# Minibinder variants against a Streptomycetaceae immunity protein

The target is an Immunity protein 35 domain-containing protein from Streptomycetaceae.

Target sequence: MDQDMIVLARVRLLGANRRVVRGAEGLWIYRLLAQVEPEVYGSKLAYVLVEVSASPLVRELPERRLALLDEAVEVAKALDMSNPYREKVLARALTARQRELEGRPAQPLTPGTPRS

Starting binder: GLTEAEKKAARKERRKLKRAAAKVIRKRYRKFLRMKRRAAKLGGEEREKAEREIREFRRKMLKTIAPLDRMFHADMSEEEAKARLKEMAEEAQ

Predicted complex (target, then binder):
């Protein structure tokens, strides 16, 4: 764990104007801090992963979009069942992942409506 | 319970406190960067001594910053969220 990067992430987070830091900056901050305190920052990481997957940064990169959504689902699933944000961020990640998969032309068969 | 005007005032005061804390922490971070730049120009035993001082300064910064981040960014704390929901349920009756 790079302690200098953790210091930078925490300084940037404290200086941020929003409750949730978004975009690429949010990703690197929350990826680092969720490793240290997953129950404190993991829900924000899952939230930002889904947001970035819908952003211009990955507009032309369907494999990158799906990788972000897969990561968001994994991060949300790893949250403790008592975490107050777990169900919300997991449902959001699963919904976004389903929409991405349905929009891909190489998926020739979709078994019934999936439920999560 | 608190009125909407009181809730708005509390949020404004919290943002003000966060900005003040952030200014202090940014000043310390700039000093941390200066210490690193100076150490990079040193060699041998002088550099090793400077690097030990940098590690100690970093440890102190992390000890200060981490609780502030939790207070301002990880929170609406579970406790605050529960209290707010309880207030809303009571008002709905």
């Amino acid at each position: 764990m790079d302690q200098d990067m953790i210091v930078l992430a925490r300084v940037r987070l404290l200086g941020a104007n929003r409750r949730v830091v978004r975009g690429a900056e949010g990703l690197w901050i929350y990826r680092l801090l969720a490793q240290v305190e997953p129950e404190v920052y993991g829900s924000k990481l899952a939230y930002v992963l889904v947001e970035v997957s819908a952003s211009p940064l990955v507009r032309e990169l369907p494999e990158r979009r799906l990788a972000l959504l897969d990561e968001a689902v994994e991060v949300a699933k790893a949250l403790d069942m008592s975490n107050p944000y777990r169900e919300k961020v997991l449902a959001r990640a699963l919904t976004a992942r389903q929409r991405e998969l349905e929009g891909r032309p190489a998926q020739p068969l979709t078994p019934g409506t999936p439920r999560s | 319970g608190l009125t909407e005007a009181e809730k708005k005032a509390a949020r404004k005061e919290r943002r003000k406190l966060k900005r003040a804390a952030a200014k202090v922490i940014r000043k310390r971070y700039r000093k941390f960067l200066r210490m690193k730049r100076r150490a990079a120009k040193l060699g041998g035993e002088e550099r090793e001594k400077a690097e030990r001082e940098i590690r100690e300064f970093r440890r102190k910064m992390l000890k200060t910053i981490a609780p502030l981040d939790r207070m301002f960014h990880a929170d609406m704390s579970e406790e605050e969220a529960k209290a707010r929901l309880k207030e809303m349920a009571e008002e709905a009756q």

Every structure and outcome described here is a computed prediction, and none comes from an experiment.

## K36L

In the presence of K36L, predicted binding appears weaker than for the starting design, our baseline. K36, on the binder's first helix, forms a salt bridge with target D4, whereas leucine finds no lasting partner. Losing that charge pair is the likely cost, and the lysine stays.

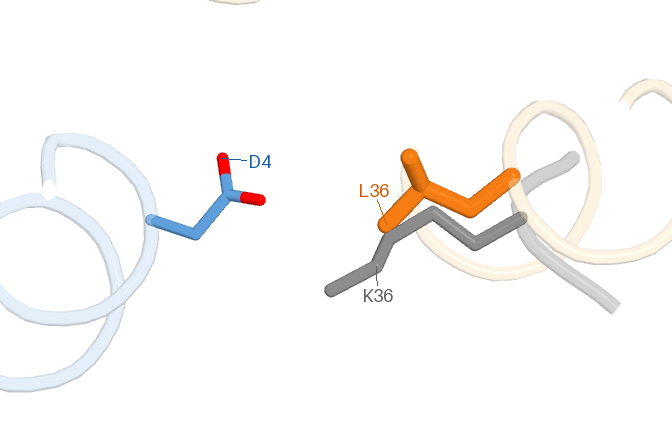
K36L beside target D4, with the old side chain in gray, the new one in orange and the target residue in blue. The close-ups each come from a single predicted structure, whose polar contacts are dashed; the description keeps to bonds found in a majority of the models.

## M76E

If M76E is introduced, the forecast for binding is essentially no change. Binder M76 sits in the loop after helix 2 and only grazes target Y85, and glutamate makes no consistent contact. There seems to be little to lose in this side chain, and the edit is not kept.

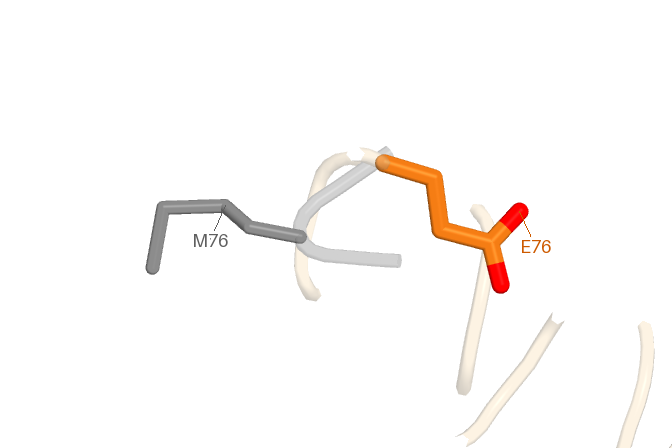
M76E, with the old binder laid onto the new pose and no target residue near enough to draw.

## A66S and A74I

The A66S/A74I mutant is predicted to be a far worse binder than the baseline. Binder A66, on helix 2, lies against target R10, and A74, in the following loop, against target V40. The mutant cannot be placed reliably, so there are no new contacts to read. Both sites may prefer a small nonpolar residue, but the two effects cannot be separated, and both alanines stay.

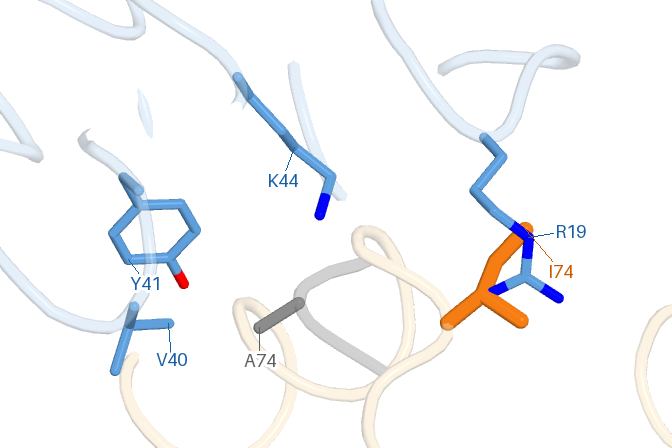
A74I laid onto the baseline pose, near target R19, V40, Y41 and K44.

## D69N and H73F

With D69N and H73F in place, modelled binding falls sharply, and the pair is set aside. On helix 2, binder D69 rests on target R10 and L13 and hydrogen-bonds to the backbone of L14. Binder H73 leans on target L13 and R19, hydrogen-bonds to their backbones, and uses its own backbone to bond to target K44.

The mutant has no dependable pose. Phenylalanine lacks the ring nitrogens that let histidine form hydrogen bonds, which could matter here, though this pair alone cannot assign blame.

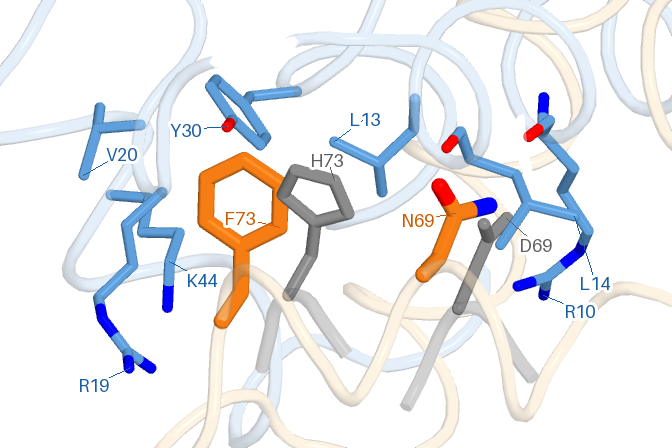
D69N and H73F laid onto the baseline pose, among target residues including R10, L13, L14, R19 and K44.

## L62P

In the presence of L62P, computed binding appears diminished. Binder L62, on helix 2, covers target I6 and V7. The mutant adopts a different pose, with the proline against target W28. Proline offers less hydrophobic reach and lacks the amide hydrogen a helix needs, so it probably disturbs both packing and backbone. The leucine is retained.

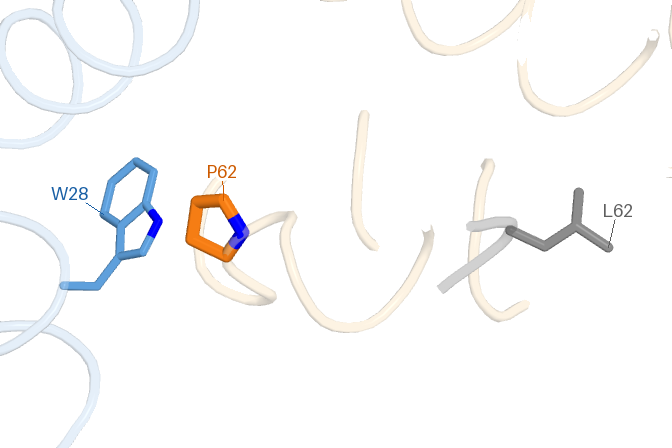
L62P near target W28, with the old binder laid onto the new pose.

## F32S and L68M

If F32S and L68M are introduced, the predicted verdict is severe impairment. Binder F32 on helix 1 lies against target D4, and binder L68 on helix 2 against target L14. No convincing complex emerges for the mutant. Serine gives up a broad aromatic surface and methionine is more flexible than leucine, so either could loosen the fit. Neither is carried forward.

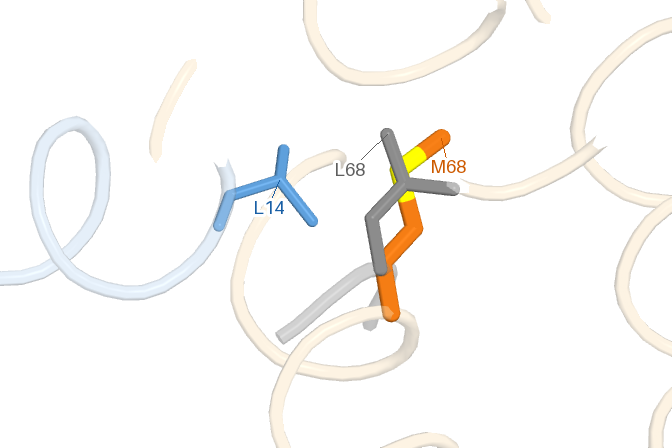
L68M beside target L14.

## D69N

The D69N single mutant is predicted to be a better binder than the baseline, and it becomes the new baseline. Asparagine keeps the packing against target R10 and L13, but trades the hydrogen bond to the backbone of target L14 for bonds to both the backbone and the side chain of R10.

An amide can donate as well as accept hydrogen bonds, which probably suits this site better than a carboxylate, even beside an arginine. The result also points to H73F, alone or in combination, as the trouble in the earlier pair.

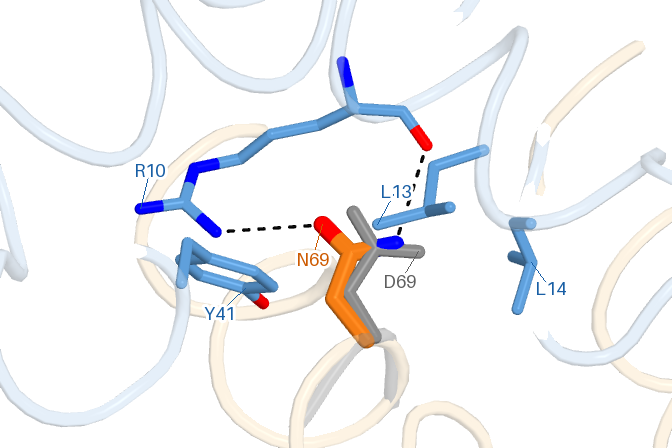
D69N with target R10, L13, L14 and Y41.

## R70K and H73D

With R70K and H73D in place, expected binding stays level. Lysine at binder position 70, on helix 2, does what arginine does, pairing with target E37 and resting on V40. Binder H73, which in this baseline simply lies against target L13, gives way to an aspartate that forms a salt bridge with target K44. One interaction plausibly pays for the other, and the baseline keeps R70 and H73.

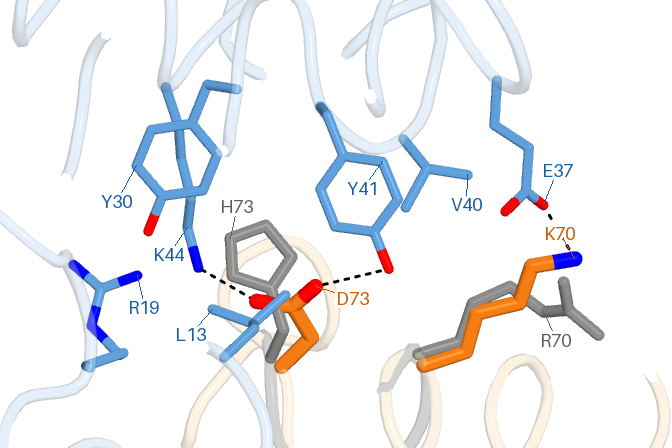
R70K and H73D among target residues including L13, E37, V40 and K44.

## I25M and I65L

In the presence of I25M and I65L, predicted binding appears enhanced, and both join D69N in the baseline. On helix 1, M25 covers target L14 as the isoleucine does. On helix 2, L65 keeps the contact with target R10 and also reaches V11. Nearby, binder M61 now meets target V7, while binder A66 loses its packing against target R10.

Both edits replace a β-branched side chain with one that sits more comfortably in a helix, and the new shapes may fit the target's hydrophobic surface better. The credit belongs to the pair, since neither is tested alone.

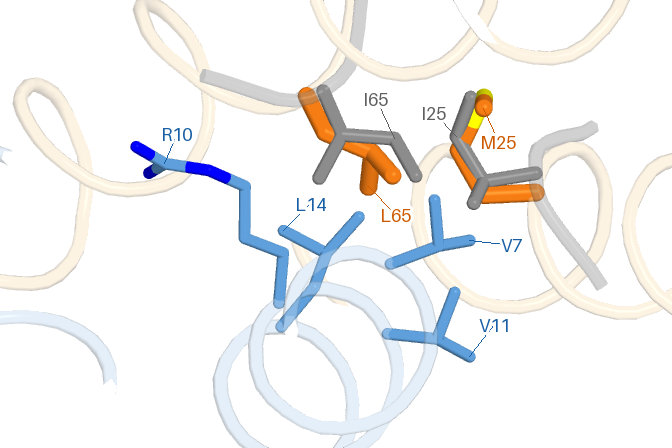
I25M and I65L with target V7, R10, V11 and L14.

## K18R and L62F

If K18R and L62F are introduced, binding is expected to suffer badly. Binder K18, on helix 1, lies across target L14 and hydrogen-bonds to the backbone of A16, while binder L62 still covers target I6 and V7. The mutant's placement is uncertain. Both edits keep the general chemistry but add bulk, so crowding at either site is a reasonable guess. The baseline stands.

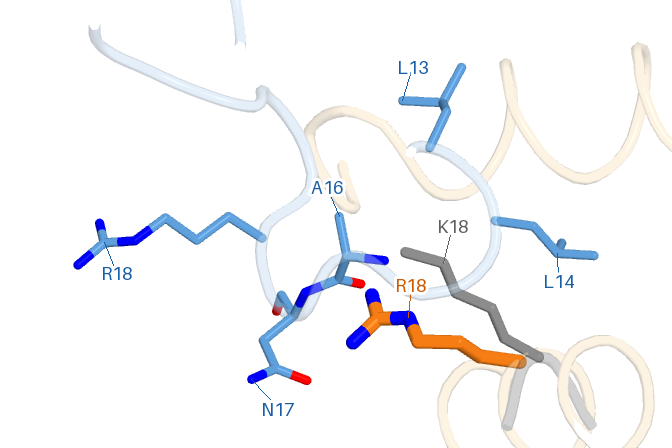
K18R laid onto the baseline pose, near target L13, L14, A16, N17 and R18.

## R84D

The R84D mutant is modelled as a much poorer binder than the baseline and is dropped. Binder R84, on helix 3, has no persistent contact with the target, yet the mutant yields no trustworthy pose. The contacts do not explain this. Reversing the charge might unsettle the binder's own fold or its longer-range electrostatics.

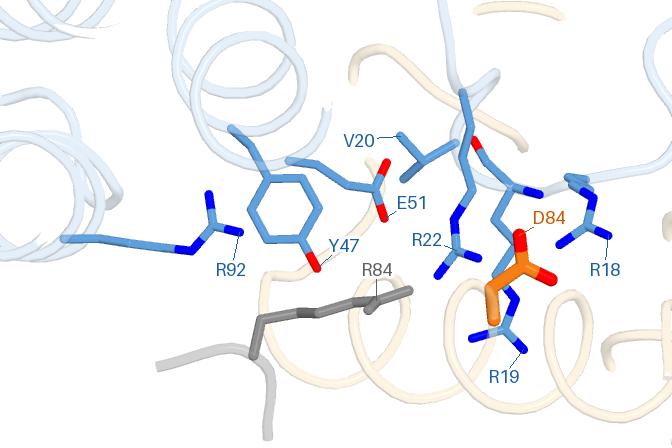
R84D laid onto the baseline pose, with target residues including R18, R19, R22 and E51.

## R84W and L85Q

With R84W and L85Q in place, computed binding drops steeply. Binder R84 has no regular partner to lose, but its neighbour L85 rests against target K88. The mutant has no well-defined position on the target. A polar glutamine could spoil that packing, or the large tryptophan could disturb helix 3, and neither edit is kept.

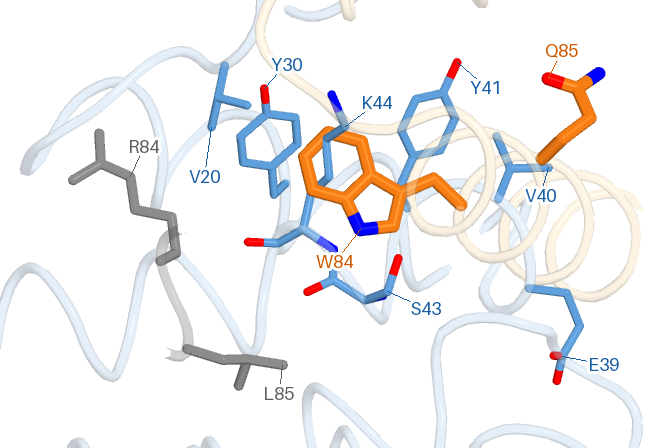
R84W and L85Q laid onto the baseline pose, with target residues including Y30, V40, Y41 and K44.

## A81D

In the presence of A81D, modelled binding appears greatly diminished, so the alanine stays. Binder A81, also on helix 3, makes no sustained target contact, and the mutant cannot be docked with confidence. Again the contacts give no explanation, although a larger, charged residue may be hard to accommodate where this helix packs.

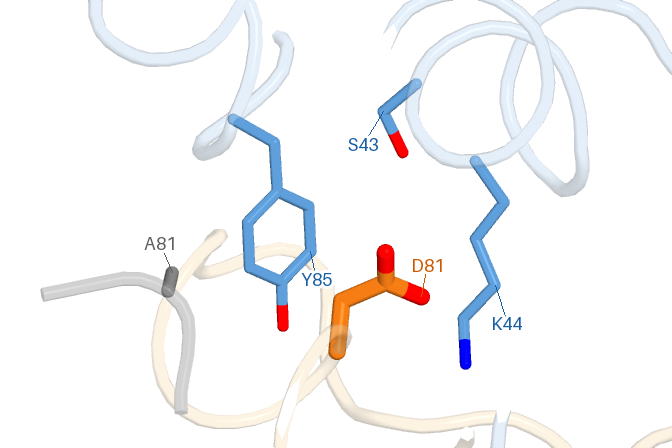
A81D laid onto the baseline pose, near target S43, K44 and Y85.

## H73Y

If H73Y is introduced, the prediction is a large loss of binding. In the current baseline, binder H73 nestles among target L13, Y41 and K44, with its backbone hydrogen-bonded to K44. Tyrosine leaves no credible pose and is not kept. Since the pair containing H73F also fares badly and the pair containing H73D holds level, the site seems to accept compact polar residues better than larger aromatic rings.

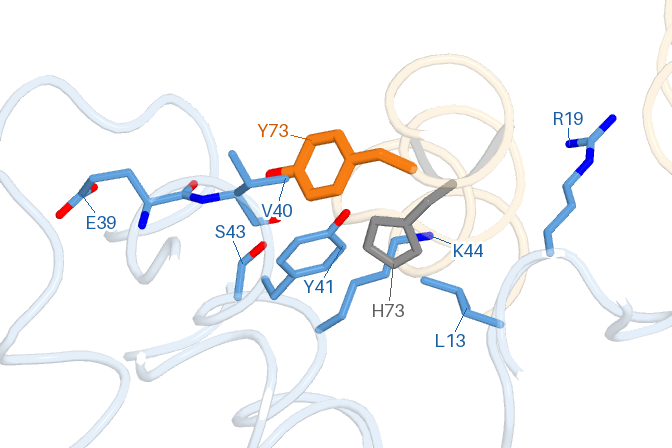
H73Y laid onto the baseline pose, among target residues including L13, R19, Y41 and K44.

## R58A

The R58A mutant is expected to bind far less well than the baseline. Binder R58, on helix 2, runs along target Q3 and V7 and forms a salt bridge with D4. Alanine is too short to do either job, and the complex is no longer predicted reliably. The loss could reflect packing, charge or both, and the arginine remains.

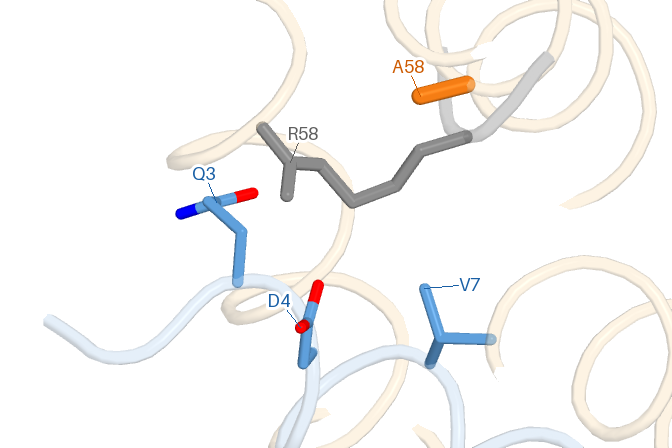
R58A laid onto the baseline pose, near target Q3, D4 and V7.

## A66W

With A66W in place, predicted binding falls a long way. Binder A66 now only brushes target R10, E37 and Y41, which might look like room to fill. The tryptophan mutant, however, finds no settled pose, suggesting that the gap is too narrow for an indole ring. The baseline keeps its alanine.

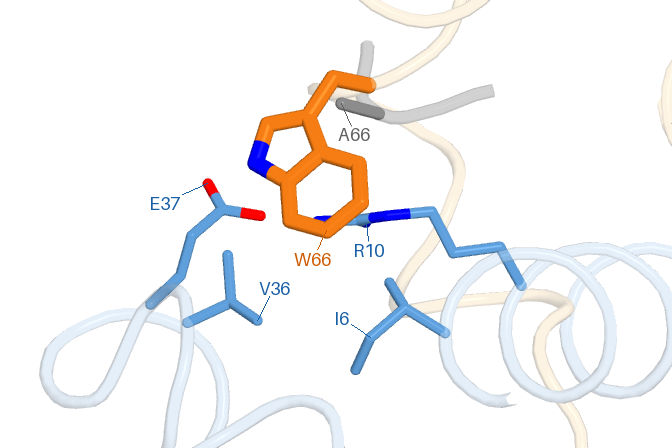
A66W laid onto the baseline pose, near target I6, R10, V36 and E37.

## R58L

In the presence of R58L, computed binding appears much weaker, and the edit is discarded. Leucine still touches target V7, but the arginine's contact with target Q3 and its salt bridge with D4 are gone, and the pose shifts. Taken with R58A, this suggests that hydrophobic contact is not enough and that the site needs arginine's reach and positive charge.

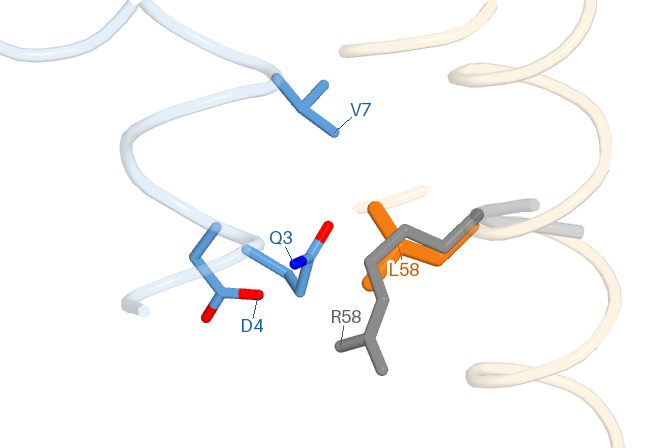
R58L with target Q3, D4 and V7.

## N69Y and R70K

If N69Y and R70K are introduced, the computed verdict is heavy impairment, and the baseline is unchanged. Binder N69 hydrogen-bonds to target R10 and binder R70 pairs with target E37, but the mutant's pose is too uncertain to say what survives. Because lysine preserves the contacts of position 70 in the earlier R70K/H73D mutant, suspicion falls on the tyrosine, whose ring is unlikely to reproduce the bonds of a small amide.

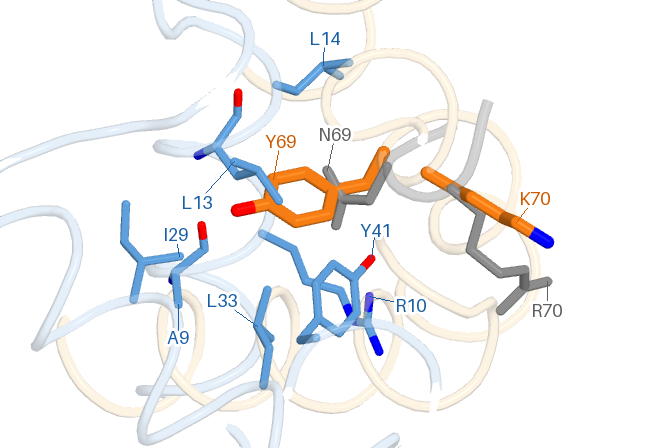
N69Y and R70K laid onto the baseline pose, among target residues including R10, L13, L14 and Y41.

## The final design and what the target wants

The best design carries I25M, I65L and D69N. It is predicted to bind far better than the starting design, and its interface is modelled with confidence.

Final sequence: GLTEAEKKAARKERRKLKRAAAKVMRKRYRKFLRMKRRAAKLGGEEREKAEREIREFRRKMLKTLAPLNRMFHADMSEEEAKARLKEMAEEAQ

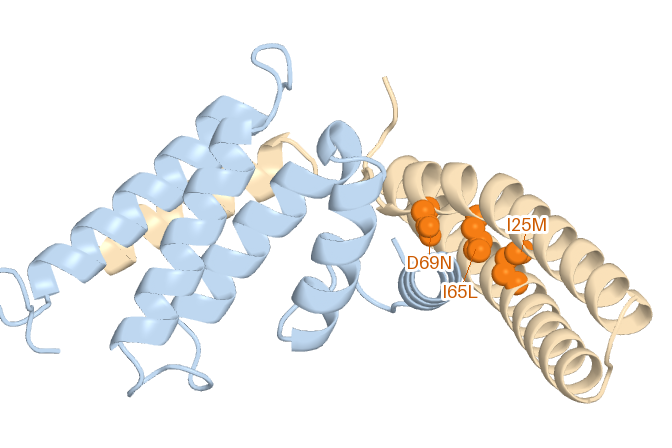
The whole final complex, with the target in pale blue, the binder in pale orange and the side chains changed by I25M, I65L and D69N as orange spheres.

The predictions favor a binder whose first two helices cover the target's helical stretch from Q3 to L14 with well-fitted hydrophobic side chains. Binder A22, M25, L68 and F72, together with K18, surround target L14. Binder Y29, M61, L62 and L65 cover the patch formed by target I6, V7, L8 and V11. Methionine at 25 and leucine at 65, taken together, are preferred to isoleucines.

Around that core, the favored binder offers positive residues to the target's acids: K36 and R58 for target D4, and arginine or probably lysine at 70 for target E37. Binder position 69 does best with asparagine, hydrogen-bonded to target R10. Position 73 appears to suit a compact polar residue next to target K44.

The predictions argue against removing the binder's charges at 36 or 58, putting proline at 62, or placing large aromatic rings at 66, 73 and probably 69. They also favor leaving helix 3 as it is, since aspartate at 81 or 84 is very costly even though neither original residue has a regular contact with the target.